The target is bacteriohemerythrin from Bacillota, a member of a family of oxygen-binding di-iron proteins; the sequence used here may be just one domain of it. The site is a mostly helical surface with adjoining loops, where exposed hydrophobic side chains lie beside several acidic ones.

Target sequence: MIKWKEEYKIGVEQIDKQHQKLFEIANEAYELLKNDFCYDKFDRIIEILTQLRDYAIYHFKSEEEYMLSINYKGYPAQKEAHDSFVDKLNAVKLDTIDENQNQYILELLDFIINWISNHILGSDKLIVSQK

Starting binder, a 76-residue minibinder: SLGLFEQIPRYKAIRAAVEGSPEKRRRLSRDPSPGAVEVAVREAAREAGMRYSDEEIRTIARLLSKRLERRKRAQQ

Here is the predicted structure of the unmutated complex.
Amino acid sequence: MIKWKEEYKIGVEQIDKQHQKLFEIANEAYELLKNDFCYDKFDRIIEILTQLRDYAIYHFKSEEEYMLSINYKGYPAQKEAHDSFVDKLNAVKLDTIDENQNQYILELLDFIINWISNHILGSDKLIVSQK
Amino acid sequence: SLGLFEQIPRYKAIRAAVEGSPEKRRRLSRDPSPGAVEVAVREAAREAGMRYSDEEIRTIARLLSKRLERRKRAQQ
Repeated sequence: MIKWKEEYKIGVEQIDKQHQKLFEIANEAYELLKNDFCYDKFDRIIEILTQLRDYAIYHFKSEEEYMLSINYKGYPAQKEAHDSFVDKLNAVKLDTIDENQNQYILELLDFIINWISNHILGSDKLIVSQK
Repeated sequence: SLGLFEQIPRYKAIRAAVEGSPEKRRRLSRDPSPGAVEVAVREAAREAGMRYSDEEIRTIARLLSKRLERRKRAQQ
């Protein structure tokens, strides 16, 4: 279970809500992985993973637009970090998941949410600290 | 090469084509073997006019085989 924390808030309402949504989507996948009675678990998980990646891209666009609106000097580094993360997600292969579905999906979810958590605490908080 | 999020829609298209074909459903109900699943997957890909590599076909066939097995167990 991945827990949203108040310390993840950066003070921009739209961005904070989107960060909470990312954690919510990821938690749906974690809960589904625990369900041994779902015959279509894999197919439902790939839908949630697609939703998570699409929402991350949408969220990154919202973040980037906010950064540009305040002339944030760190915009190029943030854009590069966002693009690099999306590239890593797109490099994952379907046949890799096929072999050990639960374990690989768990590792992928952990990668995604740990990246998001570290990005919020390390990079996103700097956006609002710019003087 | 194609990544996961490019492959997912391609998998979903074949799953829908196989499961949406009364003929393929009847055939696979009688013979759910991995080889029969692969034949149905290759037929669905050909009928859709989409190009799939042999590796992708085999991966999709394995995924559909596992789905069929799980569905059968759930019906018990």

All structures, and all verdicts on whether a mutation strengthens, weakens or maintains binding, are computed rather than measured.

The binder meets the target mainly through two helices. Helix 1 lies against target residues including I46, L49, L89 and L94, while helix 4 runs from target L94 and D98 toward Y39. Each variant is built on and compared with the parent sequence, meaning the best design up to that point. Mutations always refer to the binder.

## Variant 1: R71P

R71, late in helix 4, rests against target Y39. With proline there, the design is predicted to bind worse. P71 keeps no consistent contact with the target, and since proline lacks the backbone NH that a helix uses for hydrogen bonding, it probably disturbs helix 4 as well.

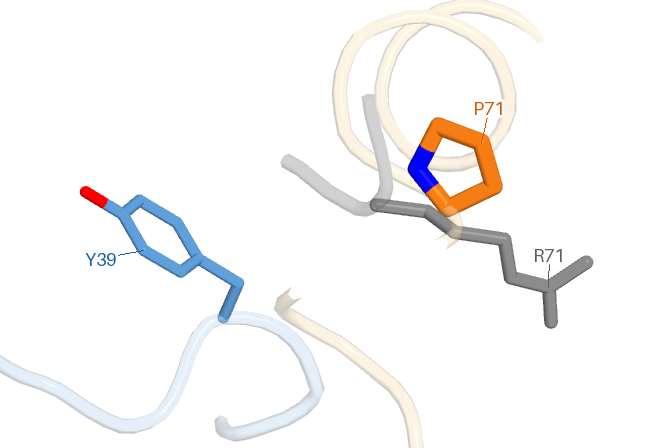
R71P near target Y39, with the old side chain in gray, the new one in orange and the target in blue. Dashes in these pictures mark polar contacts in a single prediction; the text follows the consensus of the predictions, so the two can differ.

## Variant 2: R67Y+R71W

Two helix 4 arginines become aromatic: R67, which forms a salt bridge with target D43, and R71, which contacts target Y39. The calculation strongly disfavors the pair. Both rings reach Y39, but the salt bridge is gone, and binder Y11 and K12 lose contacts in helix 1. Extra aromatic surface seems a poor substitute for positive charge here.

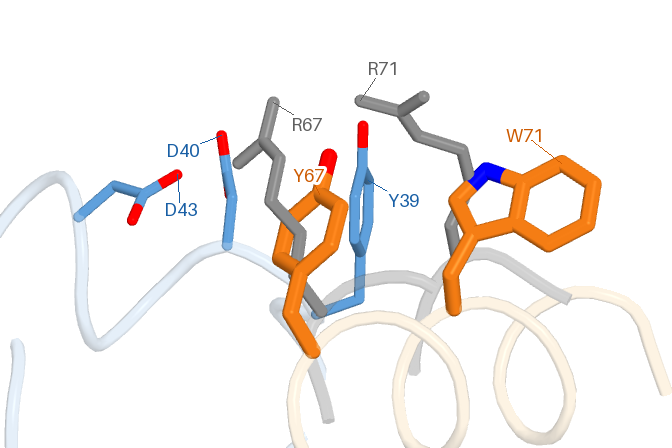
R67Y+R71W with target Y39, D40 and D43.

## Variant 3: Q7I+K66M

Q7 in helix 1 touches target L94 and hydrogen-bonds to its backbone. K66 in helix 4 holds target D98 through a salt bridge and a hydrogen bond to its backbone. Making both hydrophobic is predicted to stabilize the complex, and this variant becomes the parent sequence.

I7 and M66 keep the same neighbors without the polar bonds. Elsewhere, binder R62 and R67 gain salt bridges to target D95 and D40, respectively, while helix 1 gives up some contacts. Isoleucine may suit the nonpolar L94 better than glutamine does, but neither mutation is tested alone.

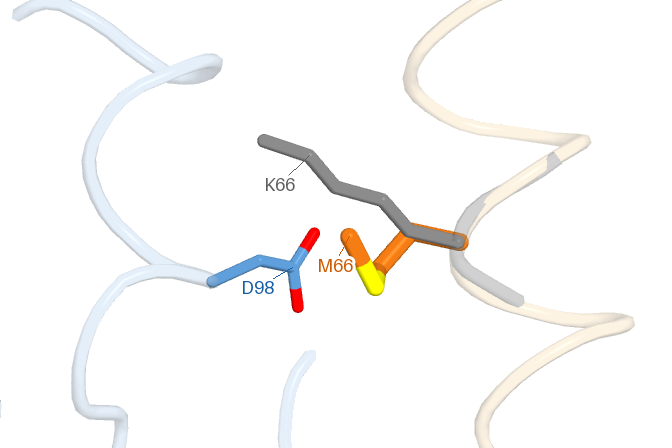
K66M beside target D98, with the old binder superimposed on the new pose.

## Variant 4: R15Y+A74M

R15 in helix 1 pairs with target D43, and A74 near the end of helix 4 touches target Y39. The double mutant is predicted to bind much worse. It cannot be placed reliably on the target, so there are no new contacts to interpret. A lost charge pair or crowding near Y39 could be responsible.

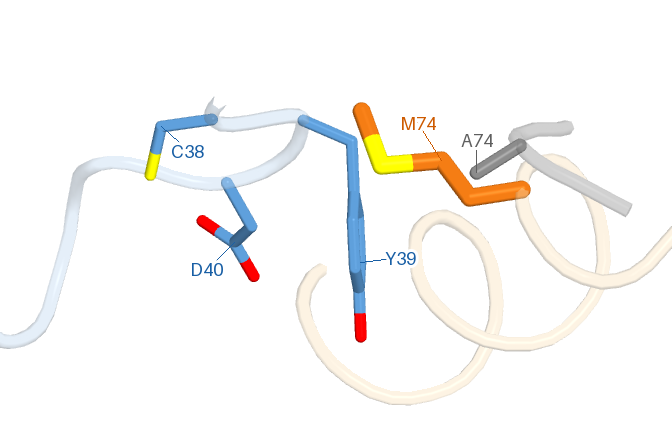
A74M with target C38, Y39 and D40, the variant overlaid on the parent's pose.

## Variant 5: R62A+A74R

This variant removes the helix 4 arginine that pairs with target D95 and adds one at position 74, where alanine contacts target Y39. It is predicted to destabilize the complex greatly.

A62 touches target I97, and R74 contacts target F37 and Y39, hydrogen-bonding to the F37 backbone. The binder shifts, however, and its I7 and Y11 lose their hold on target L94 and F42. Net charge is unchanged, which suggests that where an arginine sits matters.

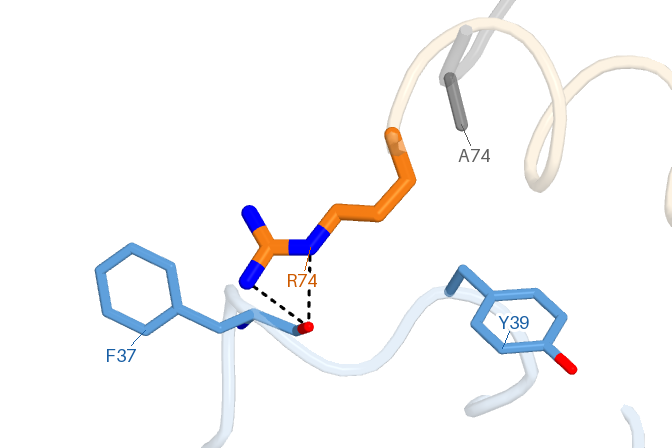
A74R with target F37 and Y39.

## Variant 6: M66Y+R67Y

Tyrosines replace two neighbors in helix 4. M66 lies against target D98, while R67 now contacts target F42 and forms salt bridges with D40 and D98. The result is heavily disfavored by the calculation.

Y66 meets target D98 and Q101, and Y67 meets Y39 and D40. The binder again moves, and its I7 separates from target L94. Neutral rings cannot replace the salt bridges of R67, and their bulk may contribute to the displacement.

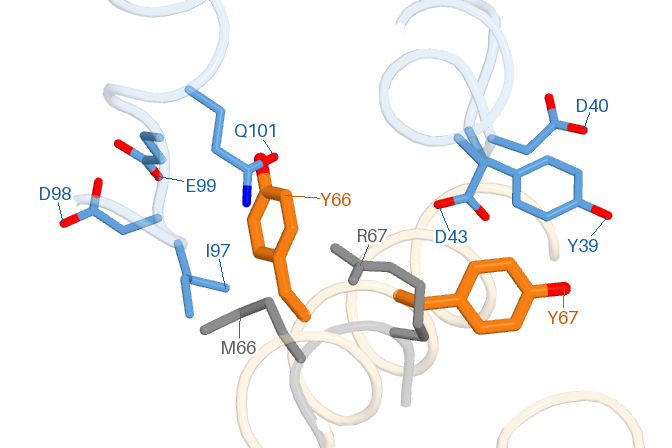
M66Y+R67Y among target residues including Y39, D40, D98 and Q101.

## Variant 7: M66F

Here only M66, next to target D98, changes. The phenylalanine version is predicted to bind worse. F66 still touches D98, and binder K12 gains a contact with target I46, so the contacts do not explain the drop. A rigid ring may simply fit beside the carboxylate less comfortably than flexible methionine.

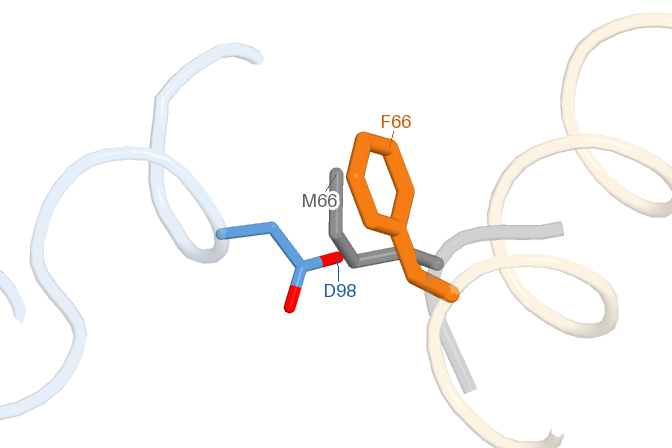
M66F next to target D98.

## Variant 8: L4Y+I7R

In helix 1, L4 sits against target V92 and L94, and I7 also touches L94. Substituting tyrosine and arginine is predicted to destabilize the complex severely. No dependable binding geometry emerges. Plausibly, a larger ring and a charged group together are too much for this hydrophobic patch to accommodate.

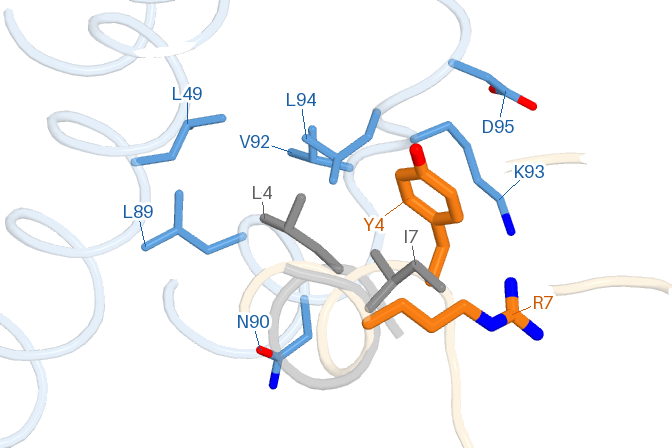
L4Y+I7R overlaid on the parent's pose, near target residues including L89, V92 and L94.

## Variant 9: F5Y+R67S

F5 in helix 1 is nestled among target L49, T50, R53, L89 and N90, and R67 in helix 4 bridges target D40 and D98. With a hydroxyl added to the first and the second shortened to serine, the design is predicted to bind far worse.

Y5 hydrogen-bonds to the backbone of target L49, and S67 to target D43. Yet the binder repositions, losing the salt bridges of both R67 and R62. The new hydrogen bonds apparently cannot repay that loss, and burying a hydroxyl may carry its own cost.

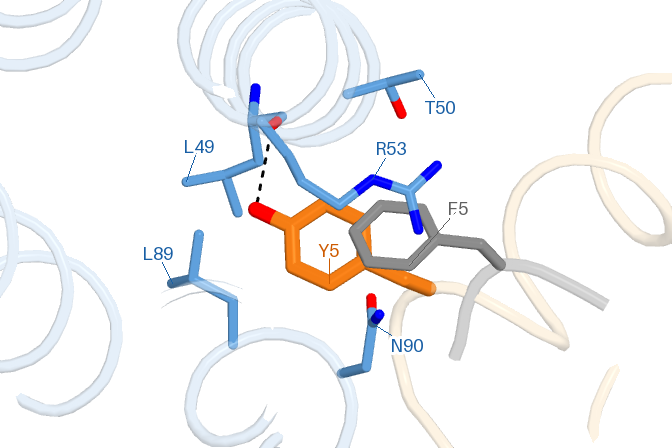
F5Y surrounded by target L49, T50, R53, L89 and N90.

## Variant 10: M66R

M66, the helix 4 methionine beside target D98, becomes arginine. The calculation favors this mutation, and it joins Q7I in the parent sequence.

R66 forms salt bridges with both target D95 and D98, and binder L4 gains backbone hydrogen bonding to target N90. As the only mutation, M66R earns the credit. Its long side chain and broad guanidinium group probably let it span both carboxylates, whereas the original lysine paired only with D98.

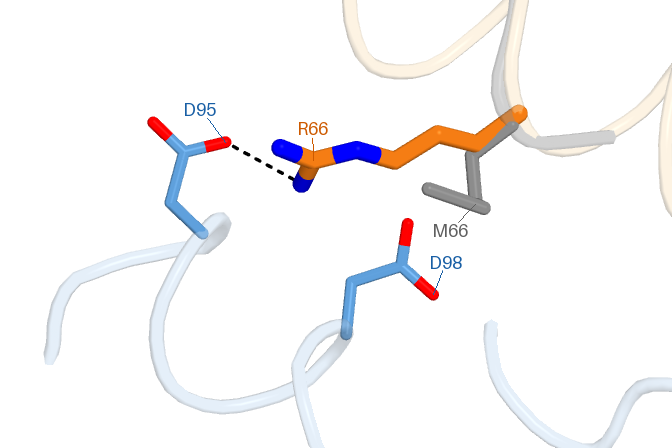
M66R with target D95 and D98.

## Variant 11: L63D+R67H

L63 in helix 4 lies against target F42 and L94, while R67 also touches F42 and pairs with D40 and D98. Changing them to aspartate and histidine is strongly disfavored, and the calculation yields no trustworthy arrangement of the complex. Aspartate would put a negative charge against hydrophobic residues on an already acidic surface, and mostly neutral histidine is unlikely to maintain the salt bridges.

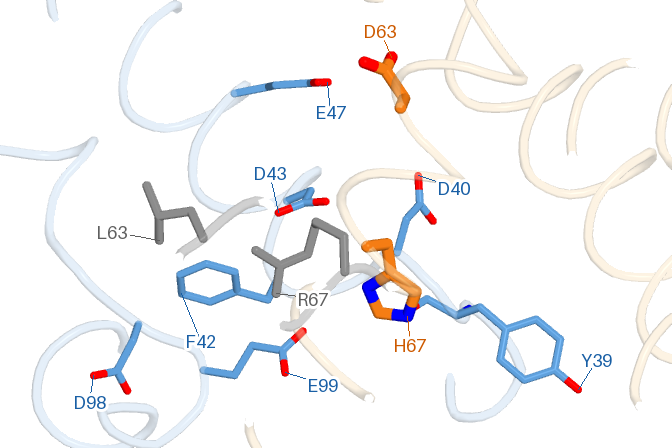
L63D+R67H with target residues including D40, F42, D43 and D98.

## Variant 12: R62Y

Tyrosine replaces R62, the helix 4 residue salt-bridged to target D95. This single mutant is predicted to bind much worse, and its position on the target is uncertain. The charge pair is the likely missing ingredient, even with binder R66 available nearby. That reading also fits variant 5, which had alanine here.

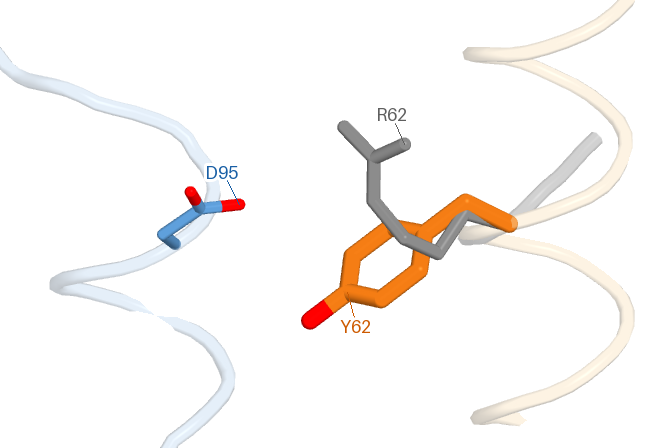
R62Y beside target D95.

## Variant 13: R67Y+R71Q

R67, the partner of target D40 and D98, changes together with R71, which by now only grazes target Y39. A large destabilization of the complex is predicted. Y67 and Q71 merely brush D40. Binder R70 picks up a salt bridge to D40 but loses its hydrogen bond to the D98 backbone. Given how little R71 was touching, the loss of R67 is the likelier cause, though it is not isolated.

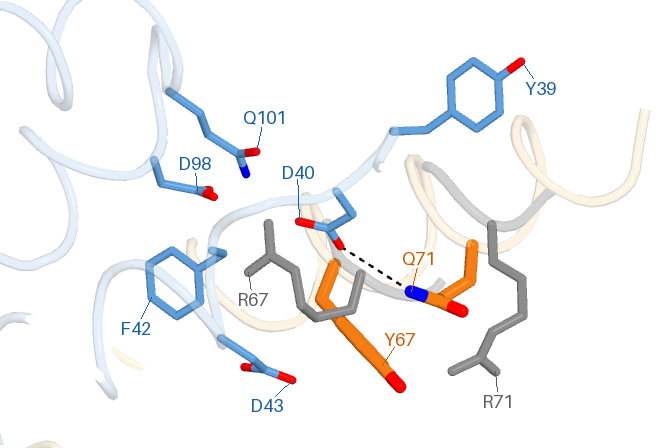
R67Y+R71Q near target residues including Y39, D40, F42 and D98.

## Variant 14: I7M+Y11L

Both mutations are in helix 1, where I7 contacts target L94, and Y11 lies against target F42 and I46 while hydrogen-bonding to D43. The variant is predicted to bind better, so both are carried into the parent sequence.

M7 stays on L94, and L11 touches both F42 and L94. Binder R67 now pairs with target D43, binder R70 pairs with target D40, and binder E6 hydrogen-bonds to target N90. Leucine may fit the hydrophobic patch better while freeing D43 for arginine, but methionine could contribute too.

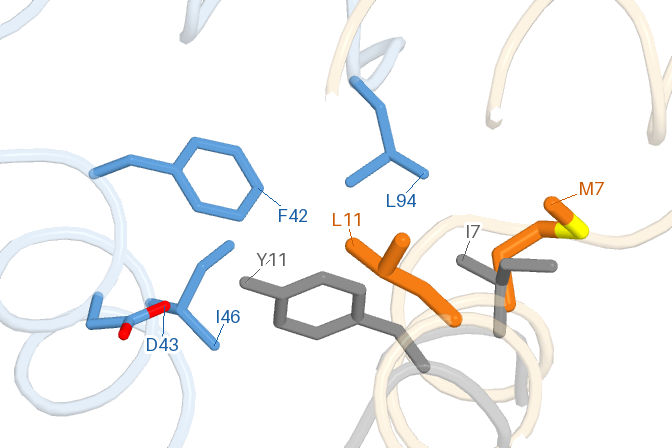
I7M+Y11L with target F42, D43, I46 and L94.

## Variant 15: F5W+T59N

F5 occupies its niche among target L49, T50, R53, L89 and N90, and T59 in helix 4 touches target L94. The calculation disfavors tryptophan and asparagine in their place.

W5 hydrogen-bonds to N90 but no longer contacts L89, and N59 makes no lasting contact. Binder L4 also loses its hydrogen bonds to target N90. The larger ring may unsettle the start of helix 1, although the two effects cannot be separated.

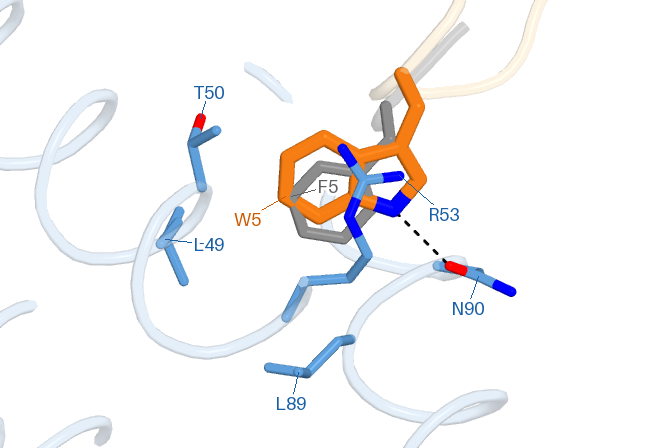
F5W among target L49, T50, R53, L89 and N90.

## Variant 16: R70P

R70 in helix 4 touches target Y39, forms salt bridges with D40 and D98, and hydrogen-bonds to the D98 backbone. Proline at this position is predicted to destabilize the complex. P70 has no stable partner, and binder A74 leaves target Y39. Binder R67 switches from target D43 to D40 and D98, perhaps cushioning the loss. As at position 71, helix distortion probably adds to the penalty.

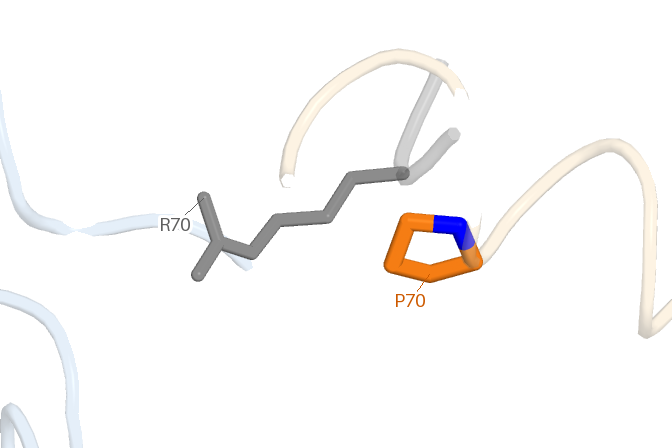
R70P, with the old binder superimposed on the new pose.

## Variant 17: K12L+T59A

K12 in helix 1 makes only glancing contact with target I46, while T59 in helix 4 rests on target L94. With leucine and alanine there, the design is predicted to bind about equally well, and the parent sequence is retained. L12 settles against I46, whereas A59 leaves L94 and just skims target D95. A small gain may offset a small loss, or neither position may matter much.

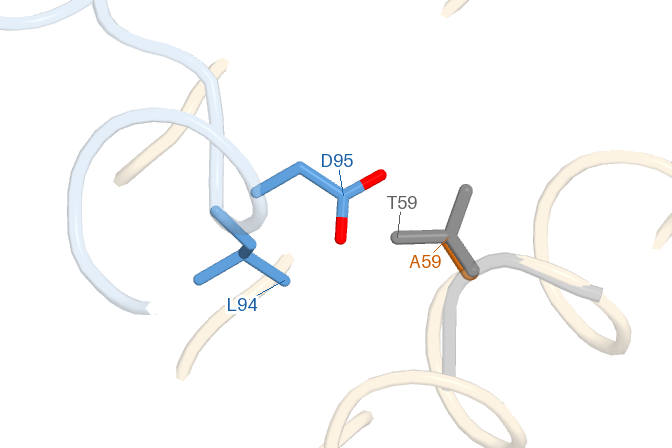
T59A with target L94 and D95.

## The resulting design and what the target favors

The best design overall is variant 14. It differs from the start by Q7M+Y11L+K66R and is predicted to bind far better, with a confidently modelled interface.

Final sequence: SLGLFEMIPRLKAIRAAVEGSPEKRRRLSRDPSPGAVEVAVREAAREAGMRYSDEEIRTIARLLSRRLERRKRAQQ

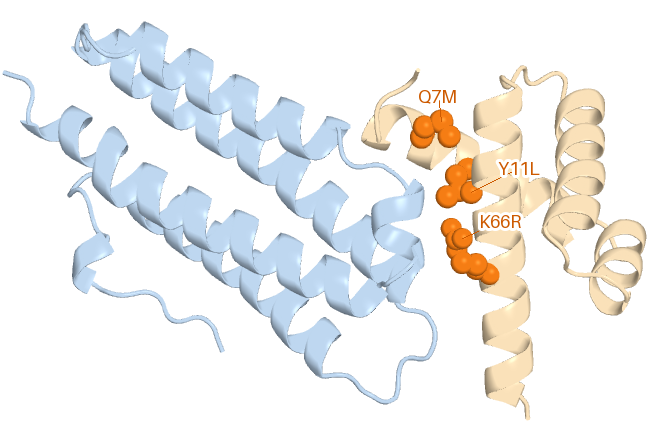
The whole final complex, with the target in pale blue, the binder in pale orange and the side chains that differ from the start as orange spheres.

The predictions favor a hydrophobic center built from moderately sized side chains. Binder L4, M7, L11 and L63 gather around target L94, with L11 and L63 also covering target F42, and binder I8 meets target I46. Phenylalanine at binder position 5 fills the niche beside target L49 and L89, while the neighboring backbone hydrogen-bonds to target N90.

Around that center, they favor arginines facing the target's aspartates: R62 to D95, R66 to D95 and D98, R70 to D40 and D98, and R15 and R67 to D43. Single mutations support this most directly at positions 62 and 66. Every variant that replaces R67 is strongly disfavored, although each also carries a second mutation. Binder positions 12 and 59 appear more tolerant.

The calculations argue against aromatic rings in place of these arginines, proline in helix 4, and, on the evidence of paired mutations, charges or larger rings in the hydrophobic center. An added contact or hydrogen bond is not enough for better predicted binding, so check what the rest of the interface gives up in exchange.